User: A phenylalanine on a loop stands out at this site on a C-type lectin domain-containing protein from Lates calcarifer. I have a 69-residue minibinder for it.

Target: MKAYQLCFHSSLSSADRFFTCPSGWTRYKNSCYLYVRSGRSWASAATYCSSLGASLASVRDVFDYSFLQDLTRASGSSVAWLGGFYFHGWRWVDQNSFGYTYWSSQNAVSVYQCLHLNTQAGWSNNNCNNAWTFICMRRTDTC

Starting binder: SLREEIERMLEEIRRRILKNPNYESNVQLQIMYVMVLSYAQQAEDEEKLEEIYEQAQEAFGELEEVEAQ

A model of the two together, with the target as the first chain:
């Protein structure tokens, strides 16, 4: 059992708390990210990520967003679905707090309930049925 | 179990999505499906599962009221 505090202080030296991402995934901070080239609706993309034990990526700060923009740009796309959605307020599918925001535009949430990044601007909301590429994120467990 | 109740709820939402493929509230059903699926997948204890179940039941009831109008 890994309930002992050692997990916090040995993350750089312990194999169980320091991880290698699977082939095709990119490591950033304490997570593995996968850019998926096939276009899917937001819900289909979210379900696909869930089937991999992951979720559509969330953003906690400007550095997360910049990393996701770089990942998307390196893959040749200008947009990608992220895990943001509107349901009685804006939320992330991984339940991270929706505190940091970087909107380039906010469209009417009665029509546009799903959040996507833009590689050259802040994020926007758009039609959830758009078939776009997307980013899955899987956090590594901590103790 | 509560997980079995949540699985039945997910099946019902999915069935409604298939029943009304061109209905505008279909996006709302899809979002609710993803939210329940993801939150239940992340839940660590029965208390969190109960919160998700209650939220989903309330949301599901609201969607039925909109559809009836």
């Amino acid at each position: 059992m890994k309930a002992y505090q050692l997990c916090f202080h040995s993350s750089l030296s312990s194999a169980d708390r320091f991880f290698t991402c699977p082939s095709g995934w990119t490591r950033y901070k304490n997570s593995c990210y996968l850019y998926v080239r096939s276009g899917r609706s937001w819900a289909s993309a979210a379900t696909y990520c869930s089937s991999l034990g992951a979720s559509l990526a969330s953003v906690r700060d400007v550095f997360d967003y910049s990393f996701l923009q770089d990942l998307t740009r390196a893959s040749g796309s200008s947009v990608a679905w992220l895990g943001g959605f509107y349901f009685h307020g804006w939320r992330w599918v991984d339940q991270n707090s929706f505190g940091y925001t970087y909107w380039s535009s906010q469209n009417a949430v009665s029509v546009y309930q799903c959040l996507h990044l833009n590689t050259q601007a802040g994020w926007s909301n758009n039609n959830c049925n758009n078939a776009w590429t997307f980013i899955c994120m899987r956090r590594t467990d901590t103790c | 179990s509560l997980r079995e109740e949540i699985e039945r709820m997910l099946e019902e939402i999915r069935r409604r999505i298939l029943k009304n493929p061109n209905y505008e509230s279909n996006v709302q059903l899809q979002i609710m499906y993803v939210m329940v699926l993801s939150y239940a997948q992340q839940a660590e204890d029965e208390e969190k599962l109960e919160e998700i179940y209650e939220q989903a039941q309330e949301a599901f009831g609201e969607l039925e009221e909109v559809e009836a109008q």

How do they meet?

Model: That phenylalanine is target F87, which joins target F85 in contacting binder I31 and M35. The binder's second helix supplies most of the interface, reaching target V93, D94 and Q95, while its third meets target F87 and H88. However believable, all the structures and binding effects here are computed rather than measured. Each candidate is compared with the reference, the best design so far.

User: If we introduce L37Q+Y39W, should we expect the binder to improve?

Model: No, expect a decline. On the second helix, Q37 gives up leucine's light touch on target S50. Binder W39 keeps target Q95, adds R91 and trades packing against V93 for a hydrogen bond to its backbone. Either mutation could be responsible.

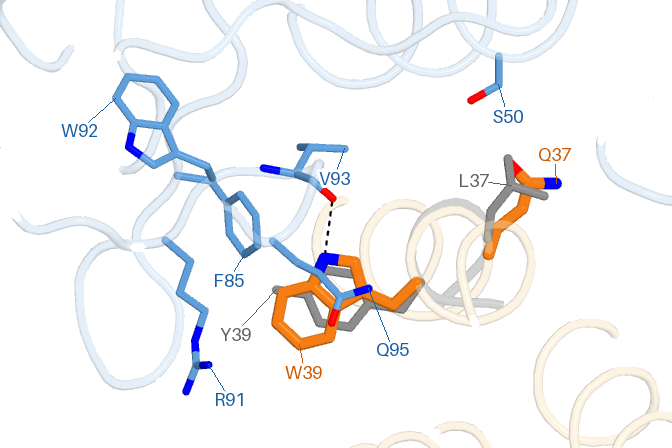
L37Q+Y39W near target S50, R91, V93 and Q95, with old side chains gray, new ones orange and target residues blue. In every panel, a dashed line is a polar contact in that particular model; a bond that most other predictions lack is treated as absent in the text.

User: With E7R+L37M, would the complex be more or less stable?

Model: More stable, by prediction, so this becomes the reference. Binder position 7, on the first helix, has no lasting target contact either way. M37 rests against target T47 and S50, where leucine only grazes S50. Methionine's longer, flexible chain plausibly fits this target helix better, though neither mutation is tested alone.

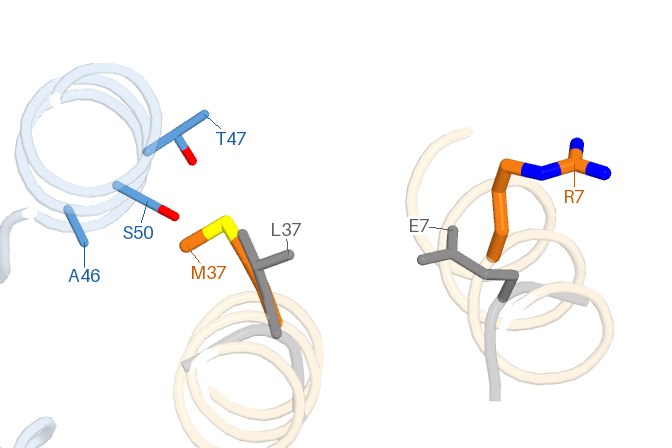
E7R+L37M, with target A46, T47 and S50.

User: Is Q28K a favourable change for binding?

Model: It is predicted to be neutral. Neither glutamine nor lysine at this second-helix position holds on to the target, so the added charge apparently finds no partner.

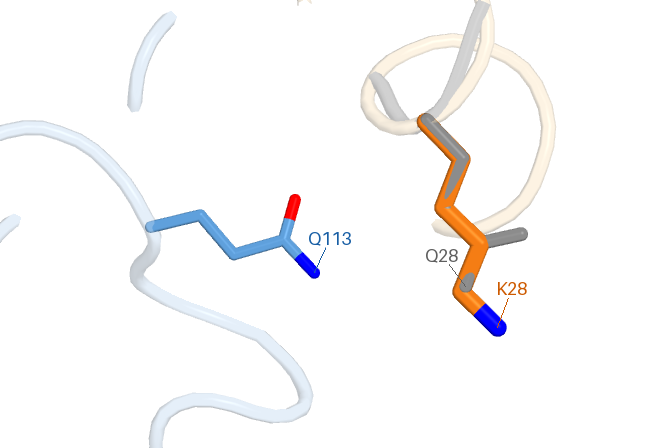
Q28K, with target Q113.

User: Comment on whether E62Y favours or disfavours binding.

Model: It favours predicted binding, and joins E7R+L37M in the reference. On the third helix, glutamate only brushes target H88, whereas tyrosine lies against both F87 and H88. An aromatic ring probably suits these two ring-shaped side chains better than a carboxylate does. Elsewhere, binder M32 gains target F87, and binder V34 and S38 engage target V93, although binder Y23 loses target V111 and N127.

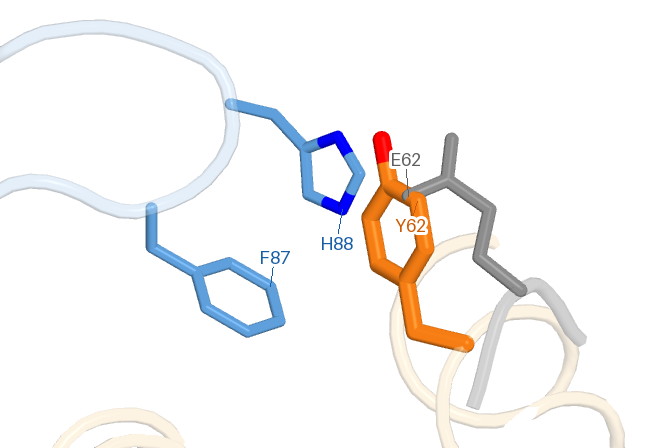
E62Y beside target F87 and H88, with the old binder laid onto the new pose.

User: Does Q42R make the binder stickier?

Model: No, it is modelled as about equally sticky. Like glutamine, arginine on the second helix hydrogen-bonds to the backbone of target D94 and leans on Q95, so it seems to do the same job.

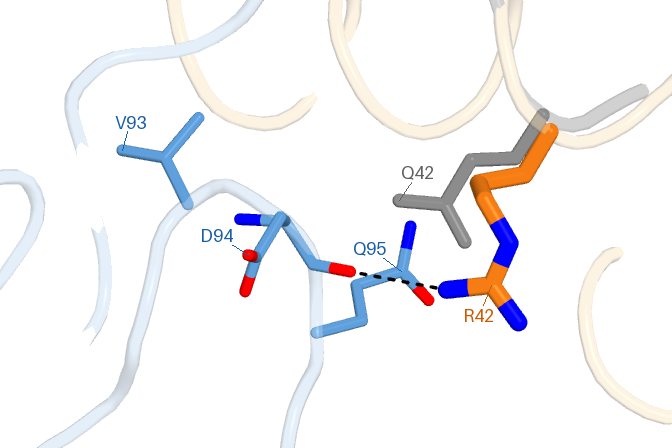
Q42R near target V93, D94 and Q95.

User: Say we engineer in S38L+Q41Y. Gain, loss or no real change?

Model: A large predicted loss. Both sit on the second helix. L38 touches target V93 and Q95 but lacks serine's hydrogen bond to the V93 backbone. Y41 drops glutamine's bond to the backbone of target A54, and binder Q42 loses its bond to target D94. Added bulk seems a poor substitute for these polar links, though each mutation's share is unknown.

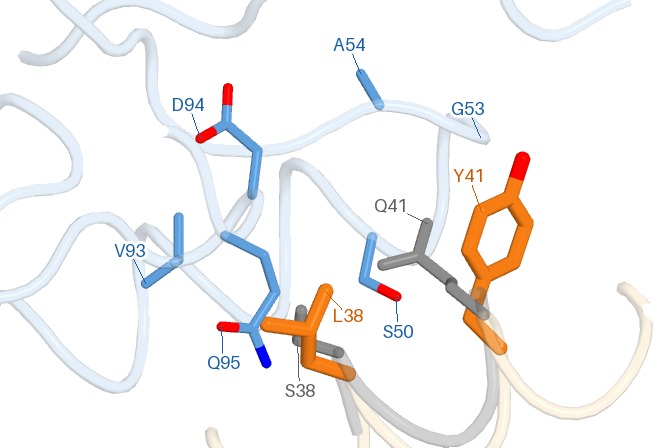
S38L+Q41Y, with target A54, V93, D94 and Q95.

User: Should we expect an improvement from Q41R+I52A?

Model: No, expect no meaningful change. Binder R41 keeps the bond to the backbone of target A54 and adds one to G53. On the third helix, A52 loses a faint contact with target Q95, while binder Q42 loses its bond to target D94. The gains and losses may cancel.

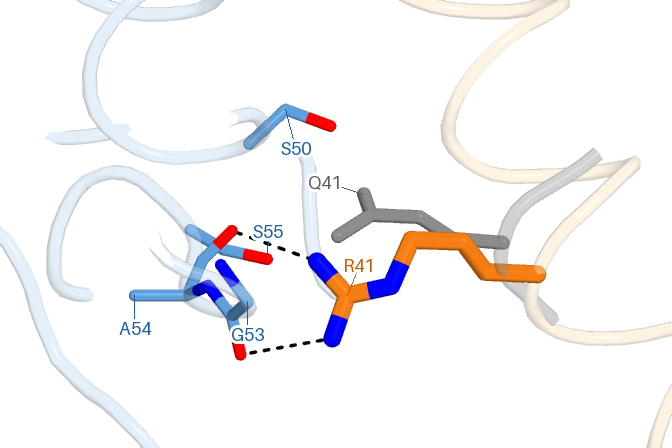
Q41R near target S50, G53, A54 and S55.

User: Would Q30T+Y62E leave the complex more or less stable?

Model: Far less stable, the predictions say. In the reference, second-helix Q30 skims target A43 and N129, and binder Y62 covers target F87 and H88. This candidate cannot be placed reliably on the target, so its contacts are unknown. Undoing the helpful tyrosine is a likely cause, but Q30T may contribute.

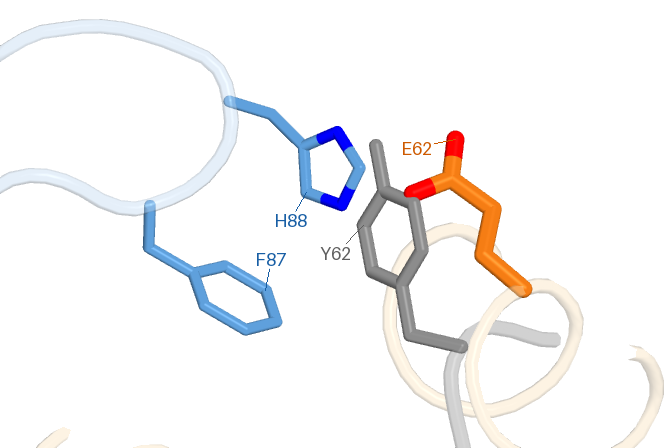
Y62E beside target F87 and H88, with the candidate laid onto the earlier design's pose.

User: Could you say whether E58R is favourable?

Model: Neither favourable nor harmful, as computed. This third-helix position makes no persistent target contact with either side chain, which probably explains why reversing its charge matters so little.

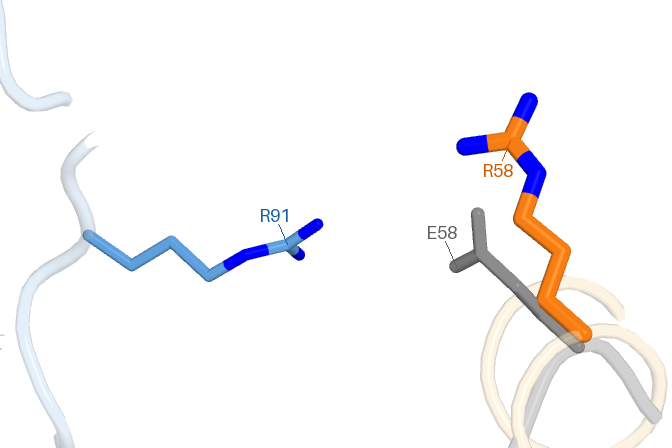
E58R, with target R91.

User: Does M37R+Y39I favour or disfavour binding?

Model: It is expected to disfavour binding. Binder M37 nestles against target A46, T47 and S50, but arginine only grazes the last two. I39 has less contact with target Q95 than tyrosine does, and binder Q41 loses its bond to target A54. Looser packing at either position could explain the decline.

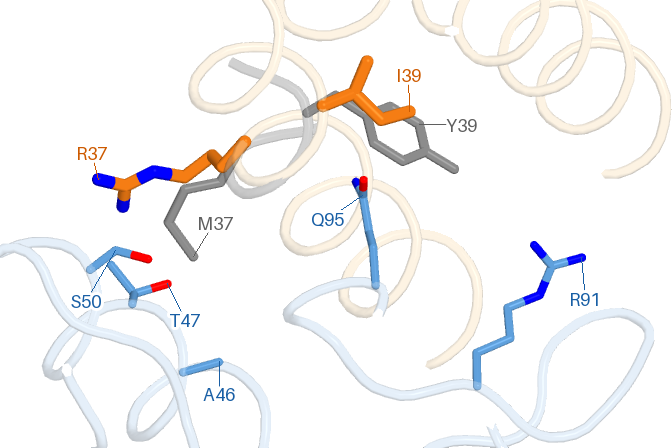
M37R+Y39I near target A46, T47, S50 and Q95.

User: Is the binder stickier with Y33W+Y39S?

Model: No, it is predicted to be less sticky. On the second helix, W33 meets target T47 more fully, while S39 replaces tyrosine's packing against target Q95 with a hydrogen bond. New bonds form elsewhere, but binder I31 loses target F87, and binder Q41 and Q42 lose their bonds to the target backbone. Removing the ring at 39 may unsettle the helix, though W33 could too.

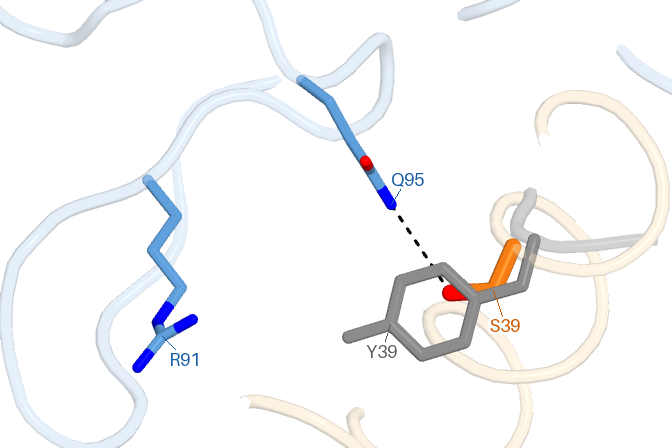
Y39S beside target R91 and Q95.

User: Suppose we make I31T. Gain, loss or no real change?

Model: A loss in computed binding. Isoleucine, on the second helix, sits against target F85, F87 and Q113. Threonine keeps F85 and picks up target W42 but leaves the other two. A smaller, more polar side chain probably suits this aromatic patch less well.

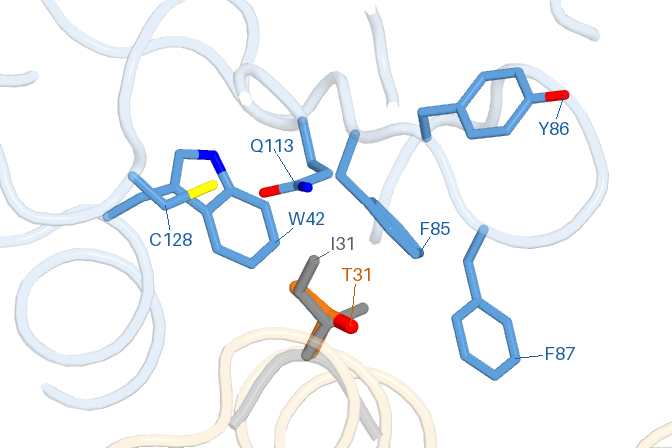
I31T among target W42, F85, F87 and Q113.

User: If we introduce I31S+Y33F, should the binder improve?

Model: No, expect a steep decline. Binder S31 still reaches target F85 and F87 but loses Q113, while F33 brushes target T47 just as tyrosine does. Given the threonine result, I suspect the serine, which offers the rings little nonpolar surface, but this pair alone cannot establish that.

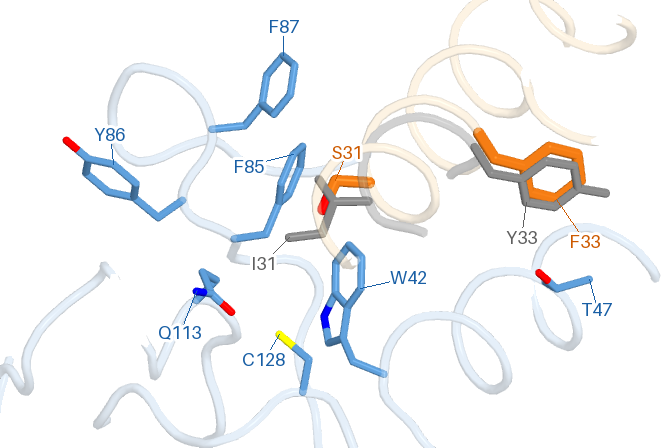
I31S+Y33F, with target T47, F85, F87 and Q113.

User: If I52V goes in, is the complex more or less stable?

Model: About equally stable in the model. Shortening this third-helix side chain removes only a marginal contact with target Q95, which appears dispensable.

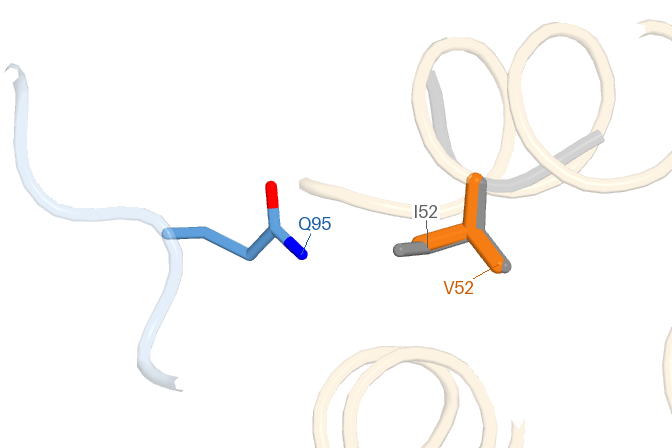
I52V, with target Q95.

User: Is Q30E+S38A a favourable change?

Model: No, it is predicted to be unfavourable. Binder E30 settles more closely against target A43, while A38 loses the hydrogen bond and most of the contact with target V93. Binder V34 also leaves V93, and binder Q42 rearranges its contacts. The missing serine hydroxyl is a plausible cause, although the new charge at 30 cannot be excluded.

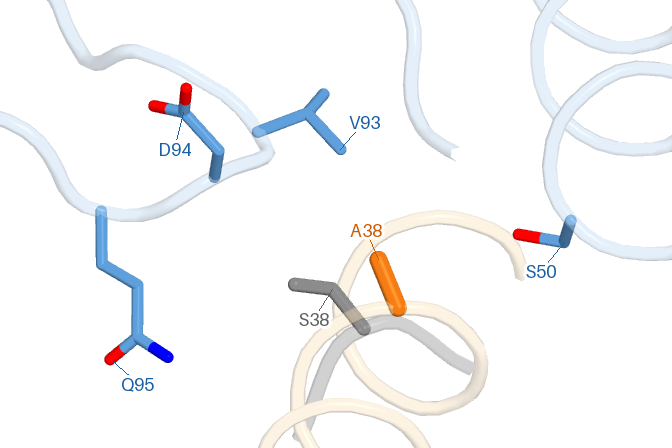
S38A near target S50, V93, D94 and Q95.

User: Comment on whether Y33F alone favours or disfavours binding.

Model: It does neither, according to the prediction. Both rings make only glancing contact with target T47, so the hydroxyl seems unnecessary. This points to I31S as the main cause of the steep decline with I31S+Y33F.

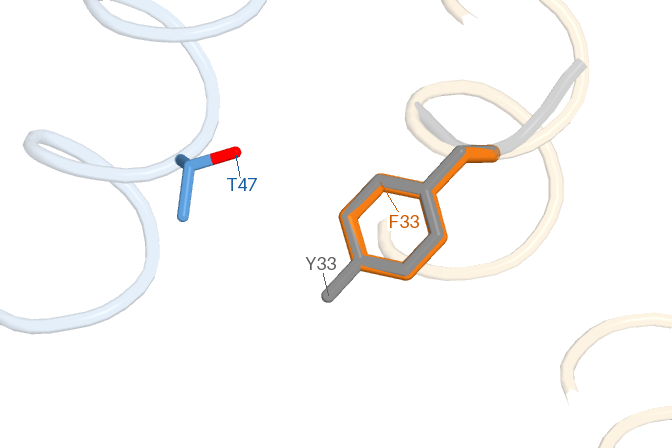
Y33F beside target T47.

User: Does I31L make the binder stickier?

Model: No, expect it to be about as sticky. Leucine retains target F85, F87 and Q113 and adds W42. Being as large and nonpolar as isoleucine, it presumably covers the patch similarly.

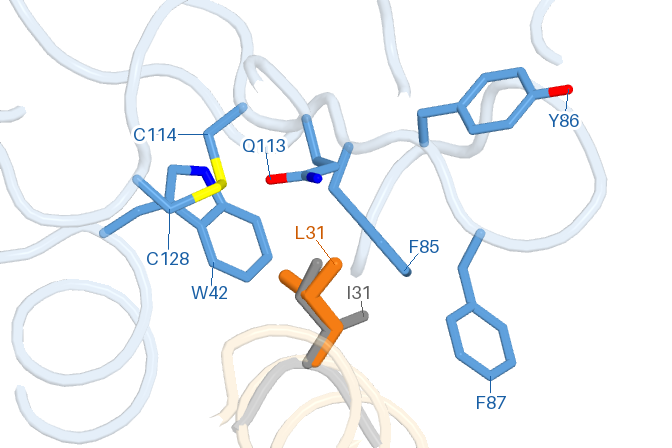
I31L among target W42, F85, F87 and Q113.

User: Say we build in M37L+Y39E. Gain, loss or no real change?

Model: A large loss in modelled binding. Binder L37 keeps target T47 but loses A46 and S50, and E39 scarcely reaches target Q95. The binder shifts position, and its Q41 and Q42 lose their bonds to the target backbone. Shorter reach at 37 and a charge replacing the ring at 39 may both contribute.

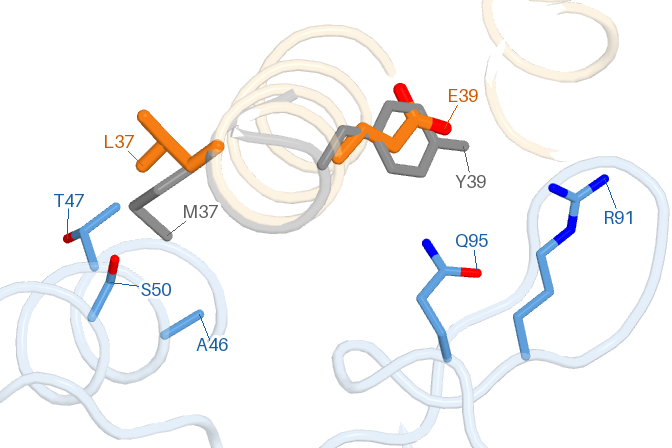
M37L+Y39E near target A46, T47, S50 and Q95.

User: Should we expect I31F to improve the binder?

Model: No, expect no meaningful change. Phenylalanine keeps isoleucine's partners and adds target W42, C114 and C128, while binder V34 loses target A43. The patch seems to accept a larger hydrophobic group, but the contacts do not explain why it brings no benefit.

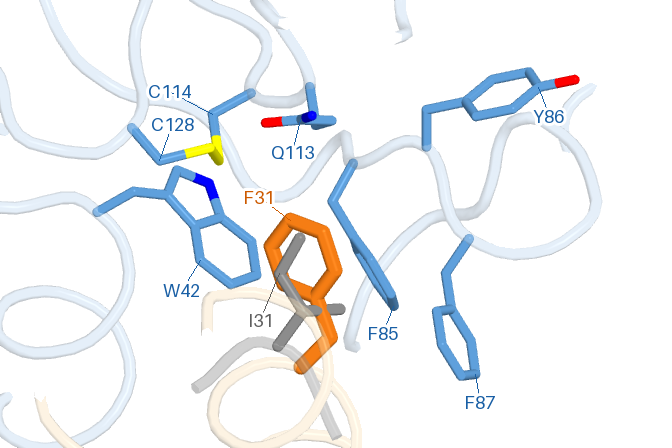
I31F among target W42, F85, F87, Q113, C114 and C128.

User: Which design is best overall?

Model: The reference carrying E7R+L37M+E62Y. It is predicted to bind far better than the start, with a confidently modelled interface.

Final binder: SLREEIRRMLEEIRRRILKNPNYESNVQLQIMYVMVMSYAQQAEDEEKLEEIYEQAQEAFGYLEEVEAQ

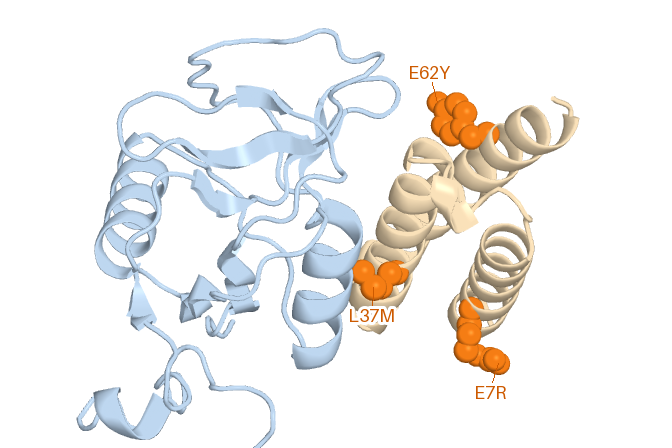
The whole final complex, with the target pale blue, the binder pale orange and side chains that differ from the start as orange spheres.

User: What does this target want from a binder?

Model: The predictions favour nonpolar cover over target F85 and F87, supplied by binder I31, M32 and M35. Position 31 accepts isoleucine, leucine or phenylalanine. Tyrosine at binder 62, against target F87 and H88, is the one gain traced to a single mutation. Along the target helix from W42 to S50, the favoured design places binder V34 and a flexible M37.

Around this core, the predictions favour side chains that hydrogen-bond to the target backbone: binder S38 to V93, Q41 to A54 and Q42 to D94, with arginine tolerated at 41 and 42. Binder Y39 against target Q95 looks worth keeping. Every candidate replacing S38, Y39 or M37 fares worse, though always with a second mutation present.

They argue against small polar residues at binder 31, glutamate at 62, and trading backbone hydrogen bonds for bulk. The mutations tried at binder 28, 52 and 58, which have little or no target contact, offer no expected gain.